A tryptophan in a loop, directly after a glycine, marks this site on the DUF427 domain-containing protein. The site also includes a glutamate-bearing loop and several other aromatic residues. The binder is a 122-residue nanobody, numbered sequentially along its chain. All structures and binding effects described here are computed, and none is measured.

Target sequence: MPKAIWNGAVLAESDKCEIVENNYYFPPDAIKREFFKDSSTHTTCGWKGVASYYSVEVDGQVNKDAAWYYPTPKDAAKNIAGYIAFWKGVKVEA

Starting nanobody: QVQLQESGGGLVQAGGSLRLSCAASGNISSIYNMGWYRQAPGKERELVAGIANDGQTFYADSVKGRFTISRDNAKNTVYLQMNSLKPEDTAVYYCAVERRVIPGGPETEVYWGQGTQVTVSS

The two are predicted to dock like this:
């Protein structure tokens, strides 16, 4: 079962991930929200649209913008609307 | 940094076929996604078909079953085979390639071709 792990914590775990461009996209109900903080960062992917971000906080350590999601994706990414992917040293174990 | 050379557009009768090609050159080592967009007069540019490095494809609903995207990684070239063309497919078609801004992240930088006109007469 895919897991996202950072700084010793399991941030998300699900067998219902979508895999897009070699990124595991976790369902929104699969994340442990106590580790996630809202972010005002937005970036654009031409294919998928505008990404929103969360920062991740574990044991007082902050990994800024370590997770992204598409709340209103373009048609090419509609299957991952609201799903969360990770980078910046967050490990995803299949 | 990336130069794109499109070819294959033109005038065709409804029901006909065209094959577009686009060759990428320059700083191509980290191109991630390649694709085709189109823009008809008075409309927004829309993604028509895309293909990723891993071969995953996307097609707009309006072209599914009629258009096929492929890429030749040795030539850094993407192709769009357009069959059963309709007057509604009339547009300028733009080759586009995407590079990741930061490795592992979602943000991309998009490079555009000059566009090639496709006109489908009824």
């Amino acid at each position: 079962m895919p897991k996202a792990i950072w700084n010793g914590a399991v941030l998300a775990e699900s067998d219902k991930c979508e895999i897009v461009e070699n990124n595991y996209y976790f369902p929104p109900d699969a994340i442990k929200r106590e580790f996630f903080k809202d972010s005002s960062t937005h970036t654009t992917c031409g294919w998928k649209g505008v990404a929103s971000y969360y920062s991740v906080e574990v044991d007082g350590q902050v990994n800024k913008d370590a997770a992204w999601y598409y709340p209103t994706p373009k048609d090419a990414a509609k299957n991952i609307a609201g799903y969360i992917a990770f980078w910046k040293g967050v490990k995803v174990e299949a | 940094q990336v130069q794109l050379q499109e070819s294959g557009g033109g005038l065709v009768q409804a029901g006909g076929s065209l094959r577009l090609s686009c060759a990428a050159s320059g700083n191509i080592s980290s191109i991630y996604n390649m694709g085709w967009y189109r823009q008809a007069p008075g409309k927004e540019r829309e993604l028509v078909a895309g293909i990723a490095n891993d071969g995953q494809t996307f097609y707009a609903d309006s072209v599914k079953g009629r258009f096929t995207i492929s890429r030749d990684n040795a030539k850094n070239t993407v192709y769009l085979q357009m069959n059963s063309l309709k007057p509604e497919d009339t547009a300028v078609y733009y080759c586009a390639v995407e590079r990741r801004v930061i490795p592992g992240g979602p943000e991309t930088e998009v490079y555009w071709g000059q566009g090639t006109q496709v006109t489908v007469s009824s």

At the start, binder N33, L47, F58 and E98 surround target W47, while the CDR3 loop runs along target T43 to G46 and reaches Y53, W68 and W87. Every substitution is made in the binder, on the current lead, which is initially this nanobody.

## Mutant 1: positions 32, 52 and 104

The substitutions are Y to F at position 32 (CDR1), A to S at position 52 (CDR2) and G to V at position 104 (CDR3). Y32 rests against target E21, A52 grazes target E21 and W47, and G104 grazes target W68 and W87. The mutant ranks far lower. It cannot be placed reliably on the target, so the cause is unresolved.

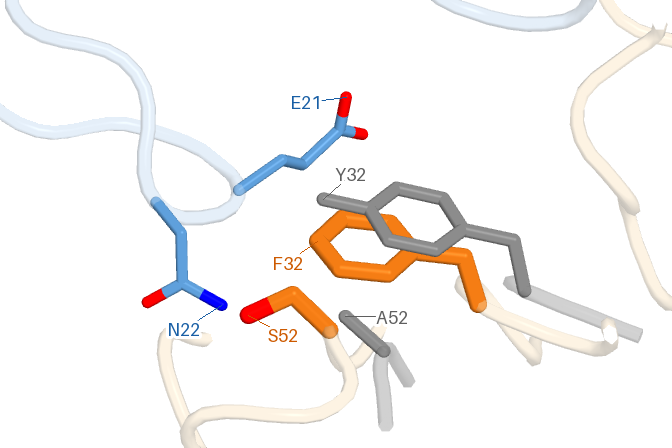
Y to F at position 32 and A to S at position 52 near target E21 and N22, with old side chains gray, new ones orange and target residues blue. The close-ups each come from a single predicted structure, whose polar contacts are dashed; the text counts only contacts that most of the models share.

## Mutant 2: positions 32, 102 and 109

Y to N at position 32 accompanies two CDR3 substitutions, I to R at position 102 and E to R at position 109. Y32 contacts target E21, I102 contacts target W87, and E109 has no steady partner. This mutant ranks higher and becomes the current lead. N32 hydrogen-bonds to target E21, R102 still lies against W87, and R109 remains free. An amide donor plausibly suits the carboxylate, but no substitution is tested alone.

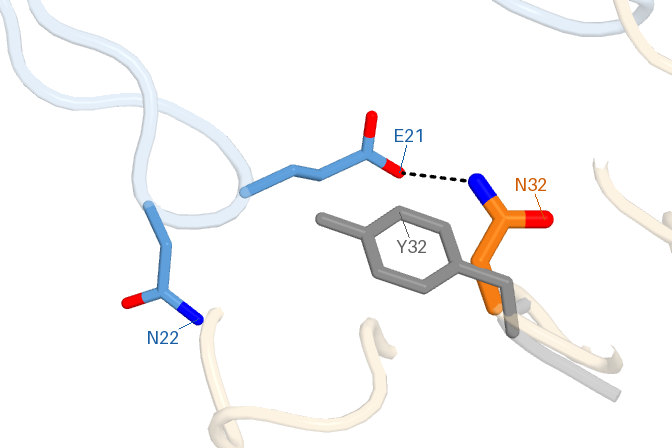
Y to N at position 32, with target E21 and N22.

## Mutant 3: position 98

E to I at position 98 replaces a CDR3 glutamate that sits against target G46 and hydrogen-bonds to the backbone of G46 and W47. It is predicted to destabilize the complex greatly. I98 only brushes target W47, and new contacts elsewhere do not compensate. The target loop probably needs a hydrogen-bond acceptor, which the isoleucine side chain lacks.

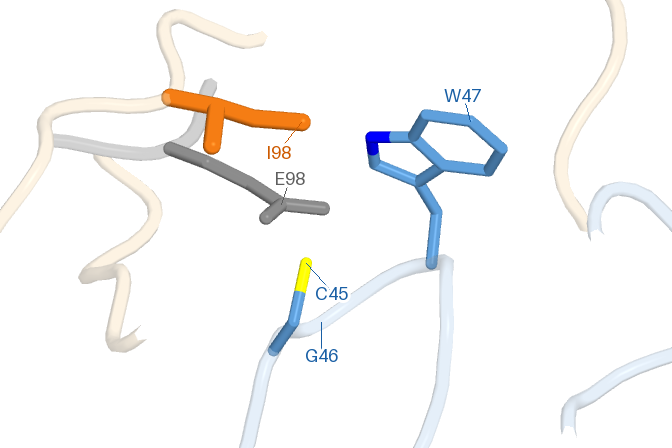
E to I at position 98, with target C45, G46 and W47.

## Mutant 4: position 106

P to M at position 106 alters a CDR3 residue nestled against target Y53 and W68. The ranking hardly moves, and proline stays. M106 keeps both contacts and adds target W87 and a backbone hydrogen bond to T43, while binder N33 and L47 lose contacts. Gains and losses may cancel.

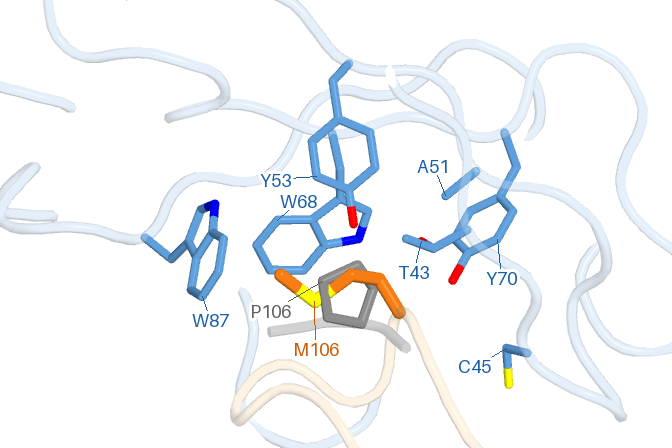
P to M at position 106, with target T43, Y53, W68 and W87.

## Mutant 5: positions 98 and 104

E to D at position 98 shortens the side chain bonded to target G46 and W47, and G to S at position 104 adds one beside target W68 and W87. The pair ranks far lower. D98 loses the backbone bonds and lies near the like-charged target E21, while S104 skims W87. Aspartate may lack the necessary reach, although serine could contribute.

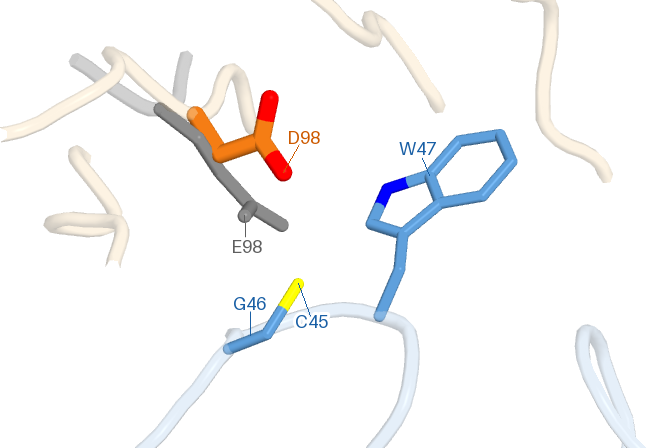
E to D at position 98, with target C45, G46 and W47.

## Mutant 6: positions 98, 106 and 108

This mutant combines E to D at position 98, P to I at position 106 and T to I at position 108. E98 holds the target W47 loop, and P106 meets target Y53 and W68. T108, also in CDR3, pairs backbone to backbone with target T44 and bonds to the G46 backbone. Strong destabilization is predicted, with no dependable binding geometry. Loss of E98 is one plausible cause.

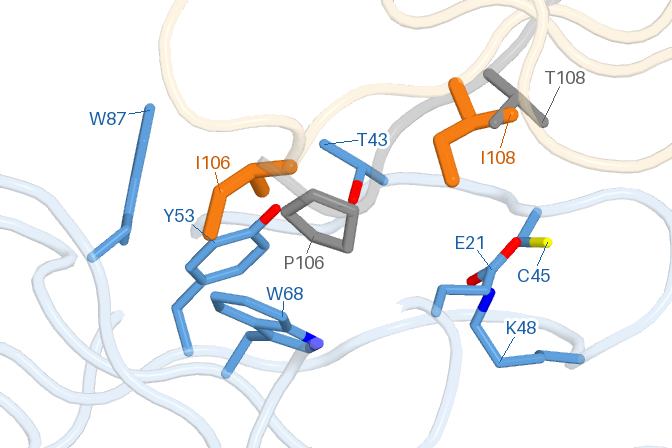
P to I at position 106 and T to I at position 108, with target T43, C45, Y53 and W68.

## Mutant 7: positions 101, 102 and 105

CDR3 receives V to I at position 101, R to H at position 102 and G to D at position 105. V101 has no steady contact, R102 leans on target W87, and G105 lightly touches target W68 and W87. The result ranks far below the current lead. Its placement is too uncertain for contacts to explain why.

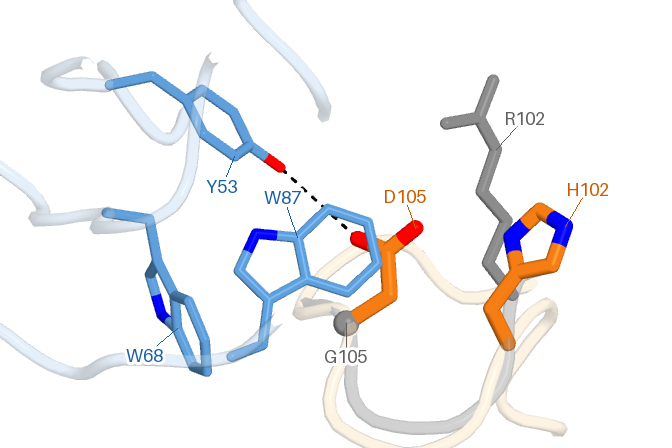
G to D at position 105 and R to H at position 102, with target Y53, W68 and W87.

## Mutant 8: position 105

G to T at position 105 adds a branched side chain where glycine skims target W68 and W87. The substitution is predicted to destabilize the complex severely. T105 presses on target W87, and binder R102 loses that contact. Glycine may provide the room or backbone flexibility this part of CDR3 needs.

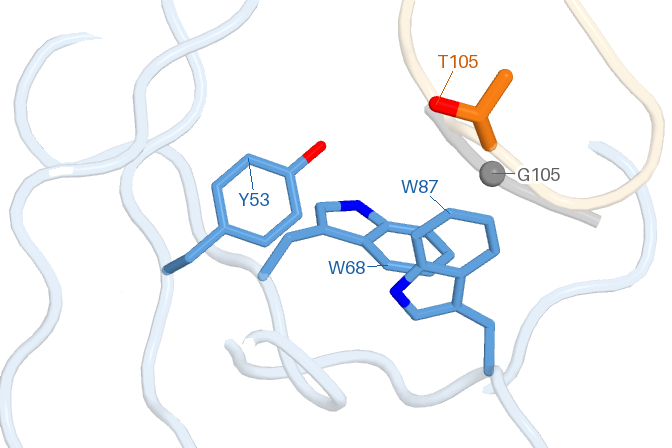
G to T at position 105, with target Y53, W68 and W87.

## Mutant 9: position 108

T to H at position 108 replaces the threonine bonded to the backbone of target T44 and G46. It ranks much lower. H108 keeps the T44 pairing and contacts target C45, but the G46 bond disappears, as does the bond from binder E98 to target W47. The larger ring probably disrupts this shared network.

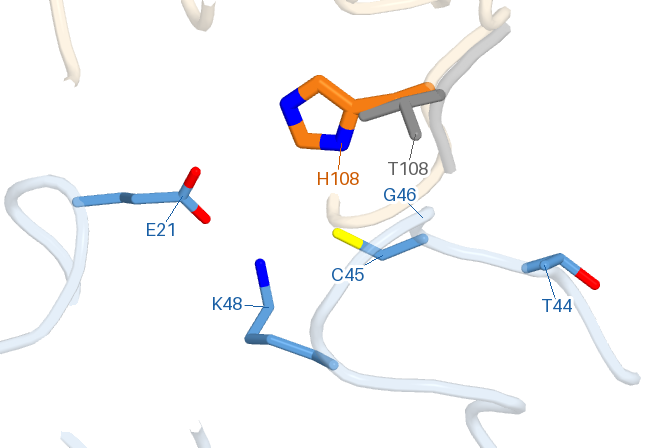
T to H at position 108, with target T44, C45 and G46.

## Mutant 10: positions 98, 103 and 108

The substitutions are E to R at position 98, P to Q at position 103 and T to L at position 108. E98 and T108 both bond to target G46, and P103 grazes target W87. The mutant ranks far lower and has no reliably modelled pose. Neither arginine nor leucine offers a side-chain acceptor for the target backbone, a possible explanation.

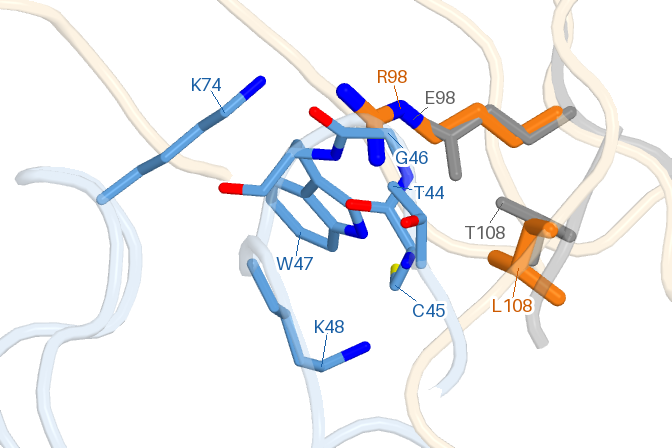
E to R at position 98 and T to L at position 108, laid onto the earlier design's pose, with target T44, G46 and W47.

## Mutant 11: positions 54, 98 and 110

D to Y at position 54 (CDR2) joins E to L at position 98 and V to L at position 110 (CDR3). D54 brushes target E21 and N22, E98 bonds to the target W47 loop, and V110 grazes target G46. A large predicted destabilization follows. Y54 meets target N22, L98 meets W47, and L110 remains marginal. Nonpolar contact seems a poor replacement for the glutamate's bonds, though the effects are not separated.

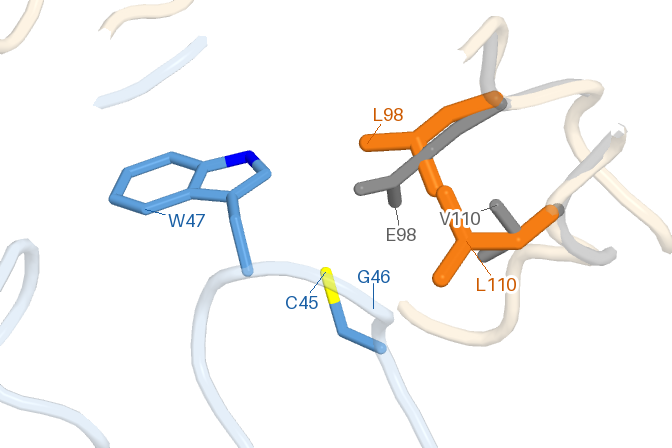
E to L at position 98 and V to L at position 110, with target C45, G46 and W47.

## Mutant 12: position 53

N to F at position 53 changes a CDR2 residue with no lasting target contact. The mutant ranks about level and is not kept. The new ring also finds no partner, which likely explains the indifference.

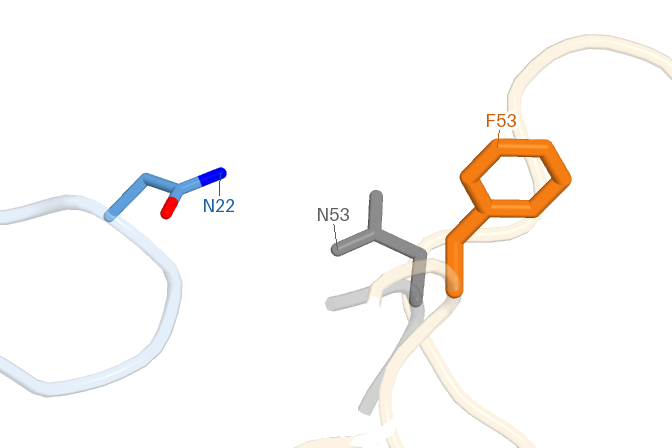
N to F at position 53, with target N22.

## Mutant 13: positions 102 and 105

R to S at position 102 and G to D at position 105 alter residues that respectively rest on and graze target W87. Together they rank far lower. D105 now lies against W87, and S102 has no steady contact. The resemblance to mutant 8 suggests that losing glycine contributes.

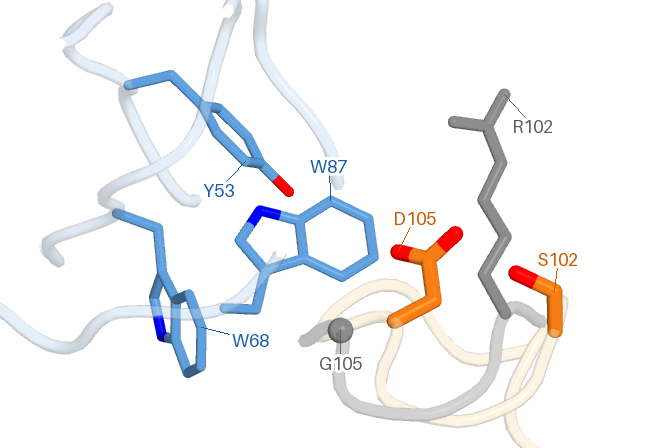
G to D at position 105 and R to S at position 102, with target Y53, W68 and W87.

## Mutant 14: position 54

D to P at position 54 replaces the aspartate bordering target E21 and N22. It is predicted to stabilize the complex, and the mutant becomes the current lead. P54 settles against target N22 and binder A52 against target E21, although binder L47 leaves target W47 and binder R102 nears the like-charged target K88. Proline may help by stiffening CDR2 and removing a negative charge near E21.

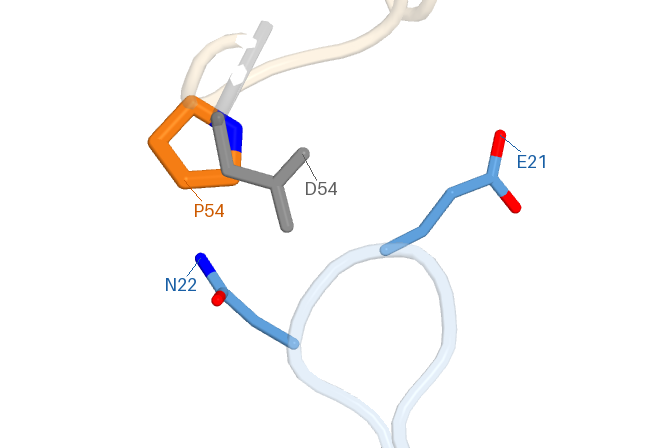
D to P at position 54, with target E21 and N22.

## Mutant 15: position 100

R to Y at position 100 changes a CDR3 residue in slight contact with target E21. The mutant ranks lower. Y100 hydrogen-bonds to target E21 and K48, but binder N32 loses its E21 bond. That loss, or removal of a positive charge near E21, may outweigh the added contacts.

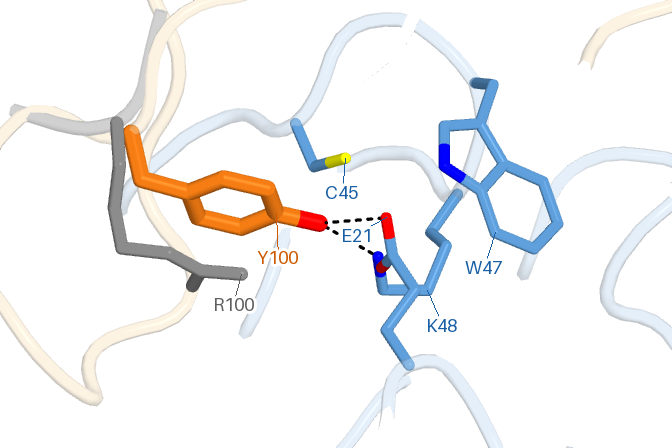
R to Y at position 100, with target E21, W47 and K48.

## Mutant 16: positions 30 and 33

CDR1 receives S to G at position 30 and N to V at position 33. S30 has no steady partner, and N33 only brushes target E21 and W47. The pair ranks higher and is carried forward as the current lead. V33 sits against target W47, G30 stays free, and binder Q56 loses a bond to target I19. Nonpolar contact with the indole is a likely benefit, but glycine may also contribute.

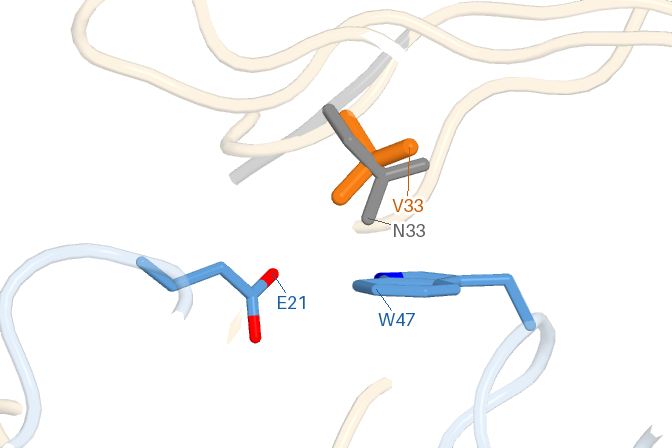
N to V at position 33, with target E21 and W47.

## Mutant 17: position 104

G to S at position 104 is now tested alone, where glycine skims target W68 and W87. Predicted stability is essentially unchanged, and glycine stays. Serine makes the same light contacts, which suggests that D98 drives the decline in mutant 5.

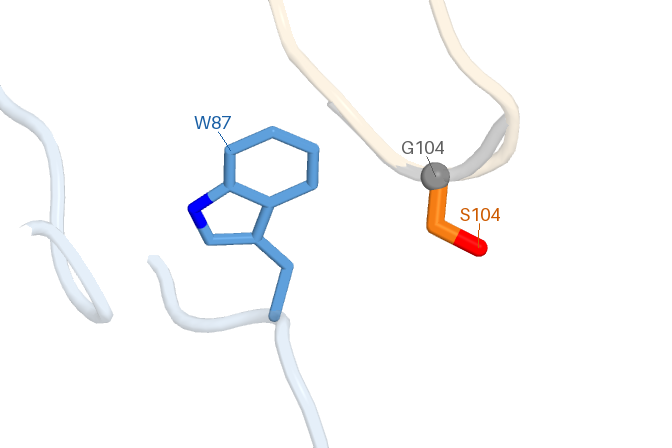
G to S at position 104, with target W87.

## Mutant 18: positions 33, 105 and 110

This mutant carries V to N at position 33, G to D at position 105 and V to M at position 110. V33 contacts target W47, G105 grazes target W68 and W87, and V110 grazes target G46. It ranks far lower. N33 bonds to target E21, M110 stays marginal, and D105 replaces binder R102 against target W87. Losing G105 and V33 plausibly both matter.

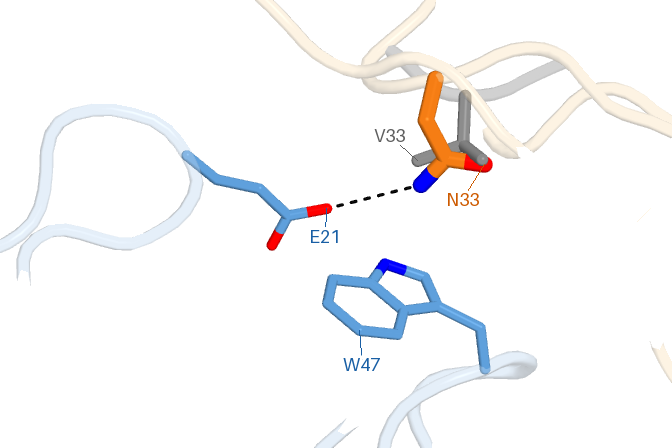
V to N at position 33, with target E21 and W47.

## Mutant 19: positions 33, 58 and 98

V to F at position 33, F to Y at position 58 (CDR2) and E to P at position 98 all alter partners of target W47; F58 also touches target A76. The combination is predicted to destabilize the complex greatly. F33 and P98 contact W47, Y58 keeps only A76, and the glutamate's backbone bonds vanish. Binder N32, A52 and P54 also lose interactions, suggesting a wider disturbance with no single assignable cause.

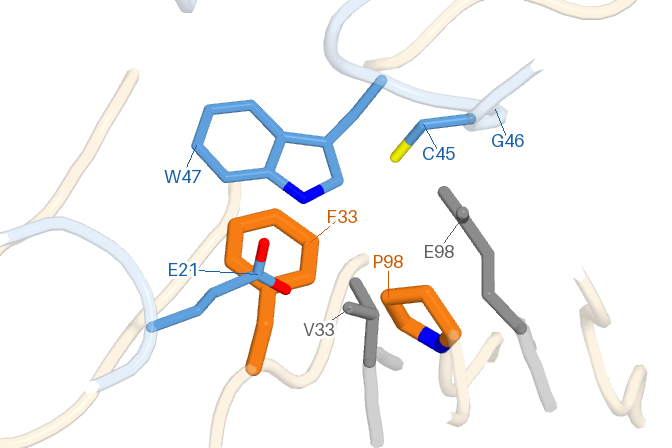
E to P at position 98 and V to F at position 33, with target E21, G46 and W47.

## The resulting design

Mutant 16 is the best design overall and ranks far higher than the start. It carries G30, N32, V33, P54, R102 and R109, and its interface is modelled with confidence.

Final sequence: QVQLQESGGGLVQAGGSLRLSCAASGNISGINVMGWYRQAPGKERELVAGIANPGQTFYADSVKGRFTISRDNAKNTVYLQMNSLKPEDTAVYYCAVERRVRPGGPETRVYWGQGTQVTVSS

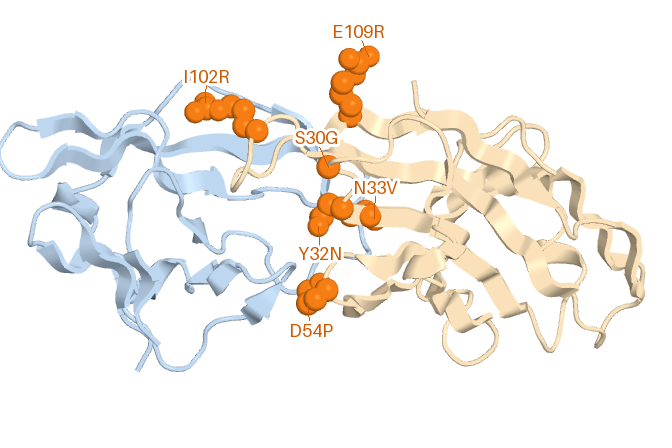
The final complex, with the target pale blue, the binder pale orange and side chains that differ from the start as orange spheres.

The predictions favor a binder that hydrogen-bonds to the target backbone from T44 to W47, using glutamate at position 98 and threonine at position 108. Every mutant that replaces either ranks far lower. Around this polar core, they favor nonpolar side chains on the target's aromatics: binder V33 and F58 on W47, and proline or methionine at position 106 on Y53 and W68. At target E21 and N22, the preferred design offers an amide donor at position 32 and proline at position 54. It also retains binder R102 on target W87 and a salt bridge from binder D61 to target K78.

Binder position 105 is best left as glycine, whereas position 104 tolerates serine and position 53 phenylalanine. The predictions argue against shortening E98 or making it nonpolar, enlarging T108, and adding contacts at the expense of the hydrogen bonds made by E98, T108 or N32.